Antibody Fv replacements against a Nostoc DUF4351 domain-containing protein

The target is a DUF4351 domain-containing protein from an unclassified Nostoc.

Target sequence: MKHPLSNVHYNYYDEKIGLHQGIQQGIQQGMQRQLVRLLQRRFGEIPQELVVRLEGESVEKLESLMDTAIAVNSLDEFLQSYN

Starting Fv, numbered sequentially along each chain: VH: QVQLQQSDAELVKPGASVKISCKASGYSITDDMLHWVKQKPEQGLEWIGYILLSWNLIKYNEKFKGKATLTADKSSSTAYMQLNSLTSEDSAVYFCKMSGPHYWGQGTTLTVSS VL: DIVMTQSQKFMSTSLGNRVSVTCKASQNIYESVAWFQQKPGQSPKTLIYSADVRNSGVPDRFTGSGSGTDFTLTINNVQSEDLAEYFCQQYKNDPYTFGGGTKLEIK

Predicted starting complex, target first:
Amino acid sequence: MKHPLSNVHYNYYDEKIGLHQGIQQGIQQGMQRQLVRLLQRRFGEIPQELVVRLEGESVEKLESLMDTAIAVNSLDEFLQSYN
Amino acid sequence: QVQLQQSDAELVKPGASVKISCKASGYSITDDMLHWVKQKPEQGLEWIGYILLSWNLIKYNEKFKGKATLTADKSSSTAYMQLNSLTSEDSAVYFCKMSGPHYWGQGTTLTVSS
Amino acid sequence: DIVMTQSQKFMSTSLGNRVSVTCKASQNIYESVAWFQQKPGQSPKTLIYSADVRNSGVPDRFTGSGSGTDFTLTINNVQSEDLAEYFCQQYKNDPYTFGGGTKLEIK
């Protein structure tokens, strides 16, 4: 017997997928902003080309780059590791 | 101790060109963005451009395209700015500046006089 | 181009006082602002970058604050050597642009 919950579950699943994608995009944008902020606080100015490139990176890559940004001693060292 | 040592003051005639140098010691010019800034007494500070050797980037303020040419020599840790077709409007103090260590050169006074 | 506005061209104060130099960006620049001190006949000296990060060797009586479009350089316990002109600069987008400057006088 079909239950009203099956329709709610289907619609909830579709909305949950859309909400999850929105949350993931928000996390990525927030991480990119935090990485840019970290780099600027350690090294001052950074090239706009770097900011734009970071906007396209996955959450996993941004986490790795955050670790790199903490470990390096110069902007050059960060940029070399990014190649 | 990072230092940016600029070349000496220049007195030149209109229409000439000049090449101002900025030598880094205690820090490599490859490590960060190296900027050039123009200062006239009543007009304040203007950003000319930067060179970033790590990614082979040279960026200019549109106002200075054609006027300024930025180069660098990695082996001598020296950046250069050439200013072309000089007029009295180019008379100013020119500074180099490193982003990362936040150091300024001492400035190079350029006087363009007929 | 992002315009940096320092509405106060001159400020006057007494030794030991607290002063605030303000700077307004024409658009959101997050924290991409630096503050410089320039004494007569000298090159600029970077005081603050990233809105609130004090540069090495800068006394802790200099503090920066703000985000977005409104930024402040605060000088606590003003000293005689603080007689200078103070500039802000944005470095969010090229062309990087400076404020017009604020001259601090000490009576």
């Amino acid at each position: 017997m079909k239950h009203p919950l099956s329709n709610v579950h289907y619609n909830y699943y579709d909305e949950k997928i859309g909400l999850h994608q929105g949350i993931q995009q928000g996390i990525q944008q927030g991480m990119q902003r935090q990485l840019v902020r970290l780099l600027q606080r350690r090294f001052g100015e950074i090239p706009q080309e770097l900011v734009v490139r970071l906007e396209g990176e996955s959450v996993e890559k941004l986490e790795s780059l955050m670790d790199t940004a903490i470990a390096v001693n110069s902007l050059d060292e960060f940029l070399q590791s990014y190649n | 101790q990072v230092q940016l040592q600029q070349s000496d003051a220049e007195l030149v005639k209109p229409g000439a060109s000049v090449k101002i140098s900025c030598k880094a010691s205690g820090y490599s010019i490859t490590d960060d963005m190296l900027h050039w800034v123009k200062q006239k007494p009543e007009q304040g500070l203007e950003w000319i451009g930067y060179i970033l050797l790590s990614w082979n980037l040279i960026k200019y303020n549109e106002k200075f395209k054609g006027k300024a040419t930025l180069t660098a020599d990695k082996s001598s840790s020296t950046a250069y700015m050439q200013l072309n077709s000089l007029t009295s409007e180019d008379s100013a103090v020119y500074f180099c500046k490193m982003s990362g260590p936040h150091y300024w050169g001492q400035g190079t006074t350029l006087t363009v006089s007929s | 181009d992002i315009v940096m506005t320092q509405s106060q061209k001159f400020m006057s104060t007494s030794l030991g006082n607290r002063v605030s130099v303000t700077c307004k960006a024409s658009q959101n620049i997050y924290e991409s602002v630096a503050w410089f001190q320039q004494k007569p006949g000298q090159s600029p000296k970077t005081l603050i970058y990233s809105a609130d990060v004090r540069n090495s060797g800068v006394p802790d009586r200099f503090t920066g604050s703000g985000s977005g479009t409104d930024f402040t350089l605060t000088i606590n316990n003003v000293q005689s050597e603080d007689l200078a002109e103070y500039f802000c600069q944005q470095y969010k987008n090229d062309p990087y642009t400076f404020g017009g400057g604020t001259k601090l006088e000490i009576k």

All structures here are computed, and every effect on binding is a prediction from the modelled interface, not a measurement.

Mutant 1. Heavy-chain Leu57 to Asp leaves predicted binding about the same as in the starting design, which remains the reference. In CDR-H2, Leu57 rests against target Glu49, and Asp puts a negative charge near that acid instead. The like charges bring no clear penalty, which suggests that the leucine contact contributes little.

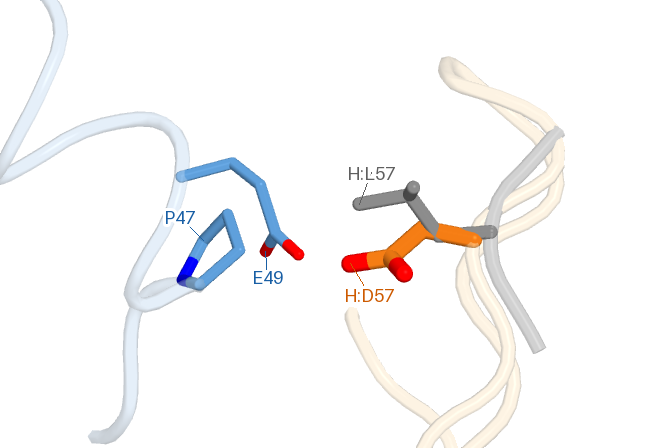
Heavy-chain Leu57 to Asp beside target Pro47 and Glu49, with the old side chain gray, the new one orange and the target's residues blue. Throughout, dashed lines are the polar contacts of just the one model drawn; the text follows the consensus of the predictions, so the two can differ.

Mutant 2. Heavy-chain Leu57 to Phe gives a far poorer predicted binder and is dropped. The mutant has no reliable placement on the target, so its contacts cannot be read. Since Asp is tolerated here, the size of the ring is a likelier problem than the loss of leucine's contact with target Glu49.

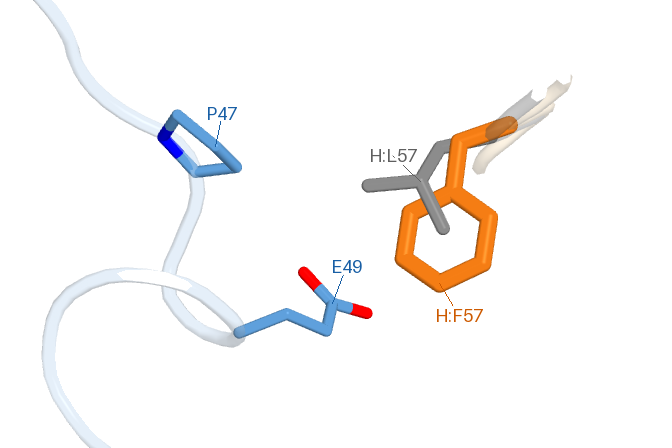
Heavy-chain Leu57 to Phe, overlaid on the reference pose, with target Pro47 and Glu49.

Mutant 3. With light-chain Tyr91 to Thr, the Fv is a better predicted binder and becomes the reference. The CDR-L3 tyrosine lies against target Gln40 and Glu45, whereas threonine touches only Glu45. No new contact explains the gain, though a smaller side chain may let the surrounding loops settle more comfortably.

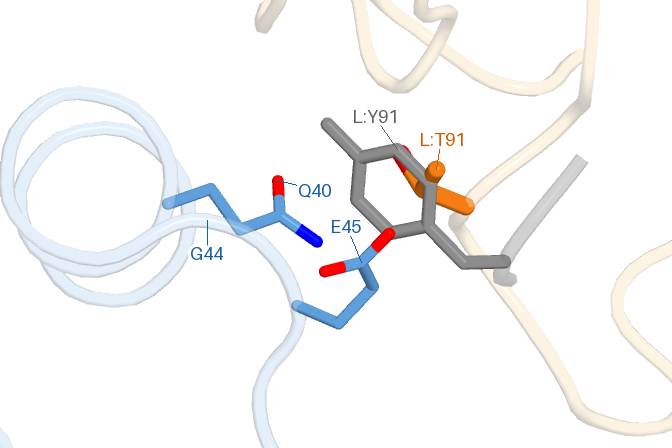
Light-chain Tyr91 to Thr with target Gln40, Gly44 and Glu45.

Mutant 4. Heavy-chain Ser99 to Phe is a far poorer predicted binder, and Ser99 stays. This CDR-H3 serine sits against target Glu45 and hydrogen-bonds to it, while the mutant finds no dependable binding position. Phenylalanine cannot make that bond and probably crowds the carboxylate with a nonpolar ring.

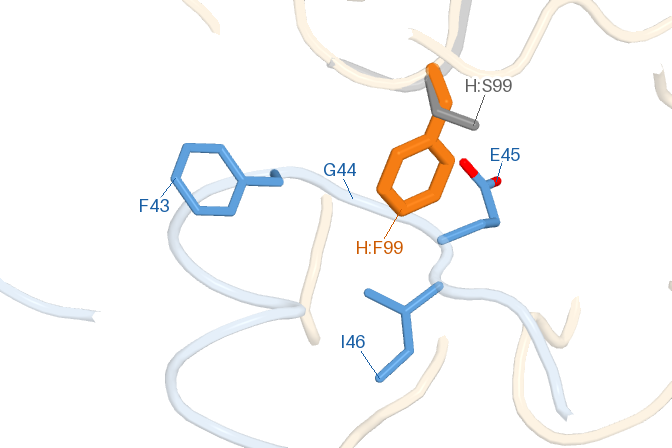
Heavy-chain Ser99 to Phe, overlaid on the reference pose, with target Phe43, Gly44, Glu45 and Ile46.

Mutant 5. Heavy-chain Met33 to Leu also makes a far poorer predicted binder and is set aside. From CDR-H1, Met33 nestles against target Glu45, Ile46, Pro47 and Leu75. With leucine, the complex cannot be modelled with confidence. Both residues are hydrophobic, so shape is the likely issue: flexible, unbranched methionine may fit where a branched side chain cannot.

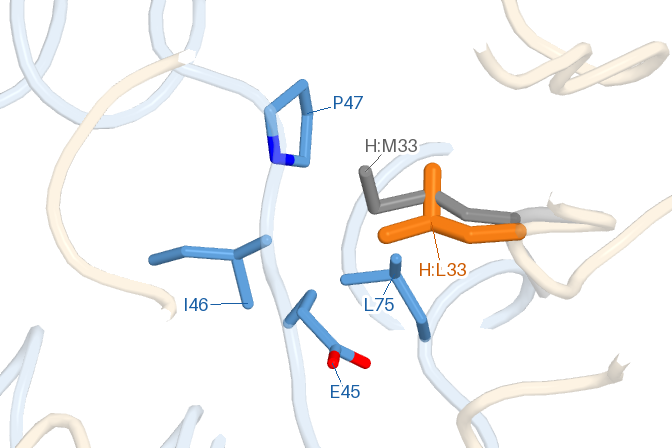
Heavy-chain Met33 to Leu, overlaid on the reference pose, with target Glu45, Ile46, Pro47 and Leu75.

Mutant 6. Light-chain Tyr49 to Trp yields a better predicted binder, which takes over as the reference. The framework tyrosine leans on target Arg41, while tryptophan hydrogen-bonds to the backbone of target Gln40 and Arg41. Carbonyls near a helix end are often free to accept a donor such as the indole NH, which may account for the gain in this setting.

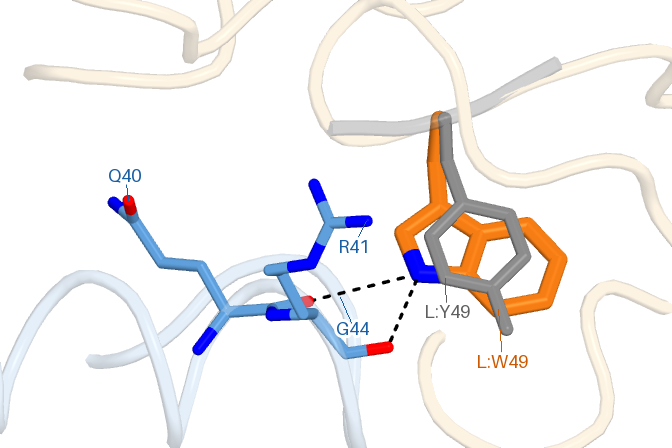
Light-chain Tyr49 to Trp with target Gln40, Arg41 and Gly44.

Mutant 7. Heavy-chain Lys97 to Leu produces a far poorer predicted binder, so the lysine is kept. Lys97, in CDR-H3, forms a salt bridge with target Glu45, and the mutant has no convincing docked arrangement. Leucine cannot compensate the charge of an acid enclosed by the antibody, a plausible reason for the loss.

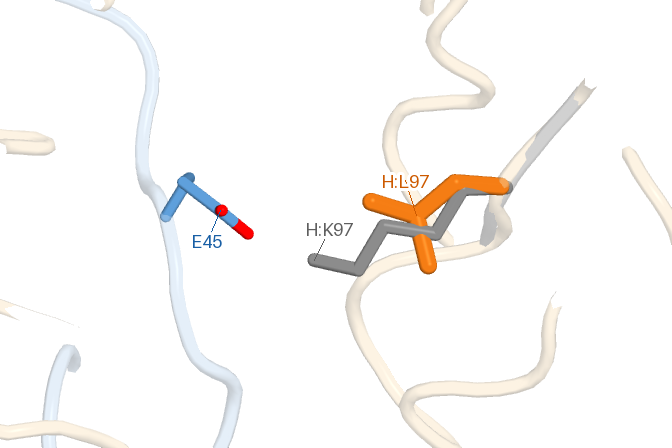
Heavy-chain Lys97 to Leu, overlaid on the reference pose, with target Glu45.

Mutant 8. Heavy-chain Tyr50 to Trp together with light-chain Ser50 to Arg is a far poorer predicted binder, and neither is carried forward. In the reference, Tyr50 of CDR-H2 only grazes target Pro47, Gln48 and Glu49. Ser50 of CDR-L2 bonds to the target Gln40 backbone and touches target Arg41. The mutant's placement is too uncertain to interpret. Arginine might be repelled by this basic stretch of the target, or tryptophan might be too large, but the effects cannot be separated.

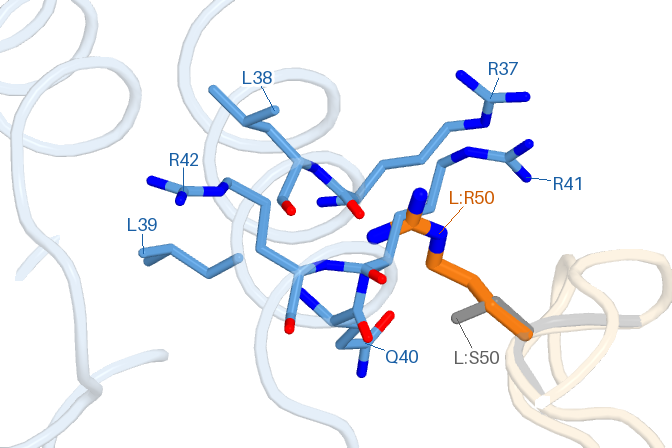
Light-chain Ser50 to Arg, overlaid on the reference pose, with target Arg37 through Arg42.

Mutant 9. Heavy-chain Ser54 to Leu results in a far poorer predicted binder and is discarded. The CDR-H2 serine hydrogen-bonds to target Asp76 and fits against Asp76 and Leu79. Leucine leaves Asp76 and lies against target Leu79 and Gln80, while heavy-chain Met33 loses touch with target Leu75. A bulky nonpolar group here may push the heavy-chain loops off their seat on this helix.

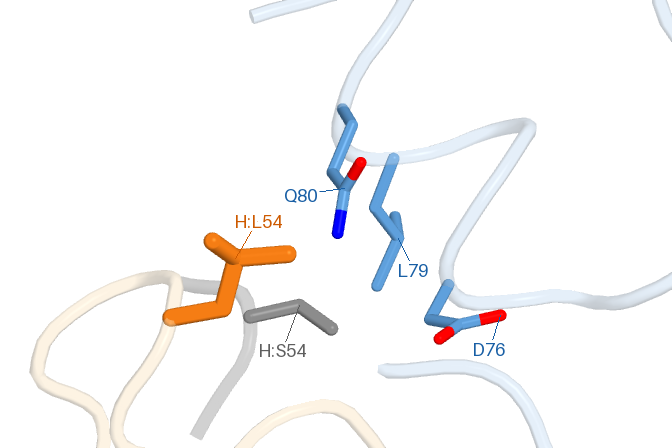
Heavy-chain Ser54 to Leu with target Asp76, Leu79 and Gln80.

Mutant 10. Combining heavy-chain Asp32 to Asn with light-chain Tyr96 to Arg gives a better predicted binder, and both enter the reference. In CDR-H1, Asn32 keeps the contact with target Leu75 and adds a hydrogen bond to the target Phe43 backbone, which an amide can donate and a carboxylate cannot. In CDR-L3, Arg96 preserves tyrosine's bond to the target Ile46 backbone and adds a salt bridge to target Glu45.

Elsewhere, heavy-chain His35 gains a hydrogen bond to target Glu45, and light-chain Asn93 gains one to target Gln48. Light-chain Trp49 now touches target Gly44 but gives up its bond to the Gln40 backbone. Each replacement makes the Fv less negative, which plausibly suits Glu45, but neither can be credited alone.

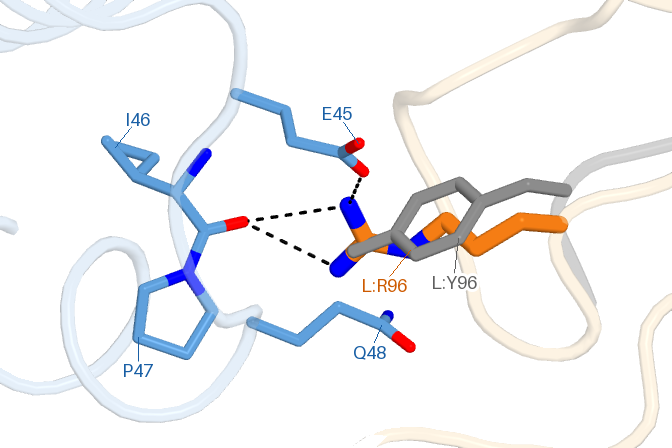
Light-chain Tyr96 to Arg with target Glu45, Ile46, Pro47 and Gln48.

Mutant 11. Light-chain Trp49 to Tyr, a reversion, is an about equally good predicted binder, and the reference keeps Trp49. Tyrosine still covers target Arg41 and Gly44 but lacks the bond to the Arg41 backbone. Heavy-chain His35 no longer presses against target Glu45, and heavy-chain Gly100 loses its backbone bond with target Phe43. Tryptophan's earlier advantage seems to depend on context, perhaps fading once Asn32 and Arg96 help hold the same loop.

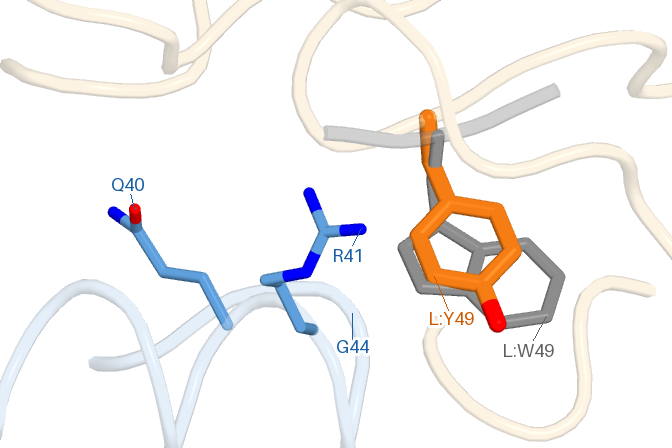
Light-chain Trp49 to Tyr with target Gln40, Arg41 and Gly44.

Mutant 12. Heavy-chain Ser54 to Asp plus light-chain Ser32 to Asp makes no clear difference to predicted binding, and the reference stands. Asp54 still touches target Asp76, but like charges replace the hydrogen bond, and its contacts with target Leu79 and Gln80 disappear. Heavy-chain Trp55 also loses its bond to the target Leu79 backbone and its contact with target Tyr82. In CDR-L1, Asp32 retains serine's bond to target Gln40, and light-chain Trp49 regains the Gln40 backbone. The replacements may offset each other. Still, the Ser54 hydrogen bond looks dispensable here, which points to bulk or nonpolar character as leucine's drawback.

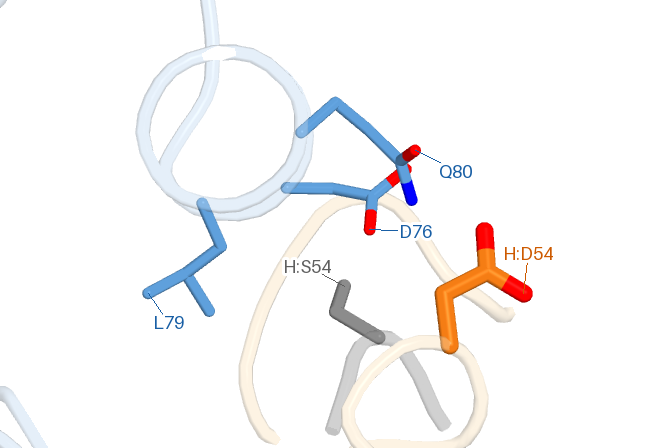
Heavy-chain Ser54 to Asp with target Asp76, Leu79 and Gln80.

Mutant 13. Heavy-chain Tyr50 to Ala is a far poorer predicted binder and is not retained. No trustworthy complex emerges, although Tyr50 merely brushes target Pro47, Gln48 and Glu49. Such faint contacts do not explain the loss, and the ring may instead brace neighboring antibody loops.

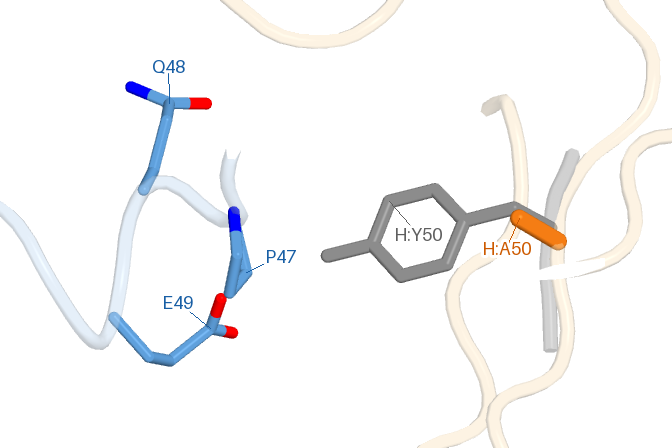
Heavy-chain Tyr50 to Ala, overlaid on the reference pose, with target Pro47, Gln48 and Glu49.

Mutant 14. Pairing heavy-chain Tyr50 to Ser with light-chain Tyr30 to Trp gives a far poorer predicted binder, leaving the reference unchanged. The serine makes no consistent contact with the target. In CDR-L1, Trp30 keeps tyrosine's contact with target Arg33 and also reaches target Val36. Meanwhile, heavy-chain Ser54 slips off target Leu79, heavy-chain Trp55 loses its bond to that residue's backbone, and light-chain Ser50 loses its bond to the target Gln40 backbone. The alanine result makes removal of Tyr50 the likelier cause, though Trp30 is untested alone.

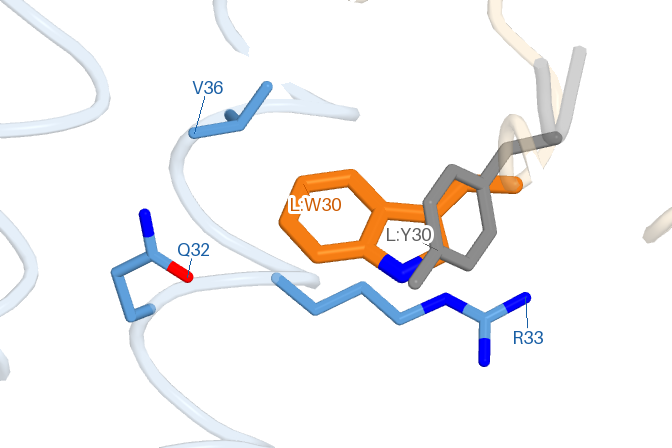
Light-chain Tyr30 to Trp with target Gln32, Arg33 and Val36.

Mutant 15. Heavy-chain Asn32 to Lys is a poorer predicted binder, so Asn32 remains. Lysine keeps neither the bond to the target Phe43 backbone nor the contact with target Leu75, and finds no stable partner. Next door, heavy-chain Asp31 loses target Ser74 and its backbone bond with target Asp76, though it now rests against Asp76. Heavy-chain Ser54 no longer fits snugly against Asp76, while light-chain Trp49 recovers its bond to the target Gln40 backbone. A short side chain appears to matter more here than added positive charge.

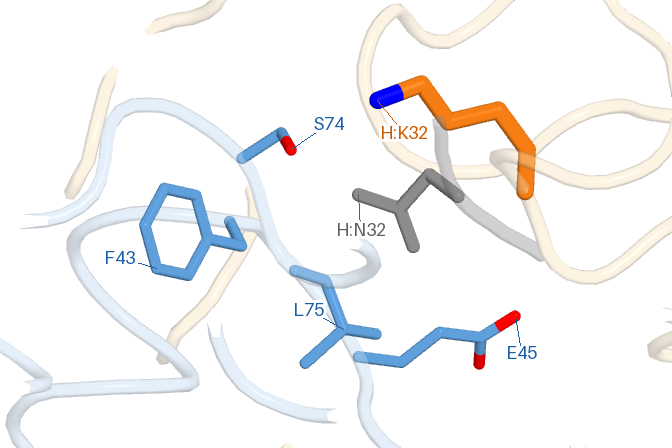
Heavy-chain Asn32 to Lys with target Phe43, Glu45, Ser74 and Leu75.

The best design is mutant 10, a far better predicted binder than the start, with a confidently modelled interface. It carries heavy-chain Asp32 to Asn and light-chain Tyr49 to Trp, Tyr91 to Thr and Tyr96 to Arg.

Final sequence: VH: QVQLQQSDAELVKPGASVKISCKASGYSITDNMLHWVKQKPEQGLEWIGYILLSWNLIKYNEKFKGKATLTADKSSSTAYMQLNSLTSEDSAVYFCKMSGPHYWGQGTTLTVSS VL: DIVMTQSQKFMSTSLGNRVSVTCKASQNIYESVAWFQQKPGQSPKTLIWSADVRNSGVPDRFTGSGSGTDFTLTINNVQSEDLAEYFCQQTKNDPRTFGGGTKLEIK

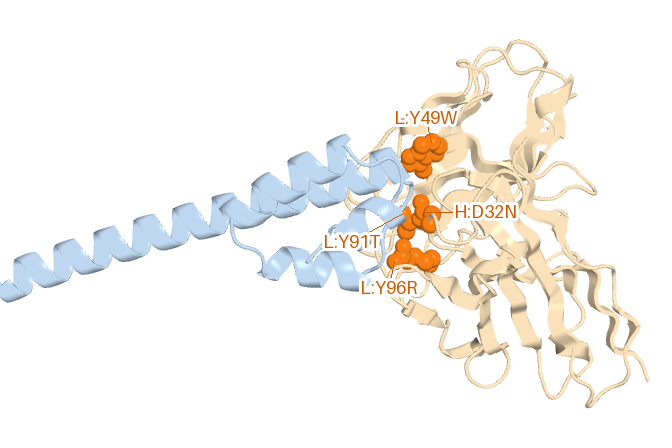
The final complex, with the target pale blue, the Fv pale orange and the side chains that differ from the start as orange spheres.

The predictions favor a binder that surrounds target Glu45 with positive charges and hydrogen-bond donors: heavy-chain Lys97, Ser99 and His35, and light-chain Arg96. Beside these, they favor flexible heavy-chain Met33 against target Ile46 and Pro47, a short side chain such as Asn at heavy-chain 32, and Thr over Tyr at light-chain 91.

On one flank, heavy-chain Leu52 and Trp55 cover target Leu79 and its neighbors, with a small polar residue preferred at heavy-chain 54. On the other, either Trp or Tyr at light-chain 49 serves against target Arg41, and light-chain Glu31 and Asp52 pair with the target's arginines. Leu52, Trp55 and those acids are supported by modelled contacts only.

The predictions disfavor large nonpolar replacements at heavy-chain 54, 57 and 99, Leu at heavy-chain 33 or 97, Lys at heavy-chain 32, and trimming heavy-chain Tyr50, however little it touches the target.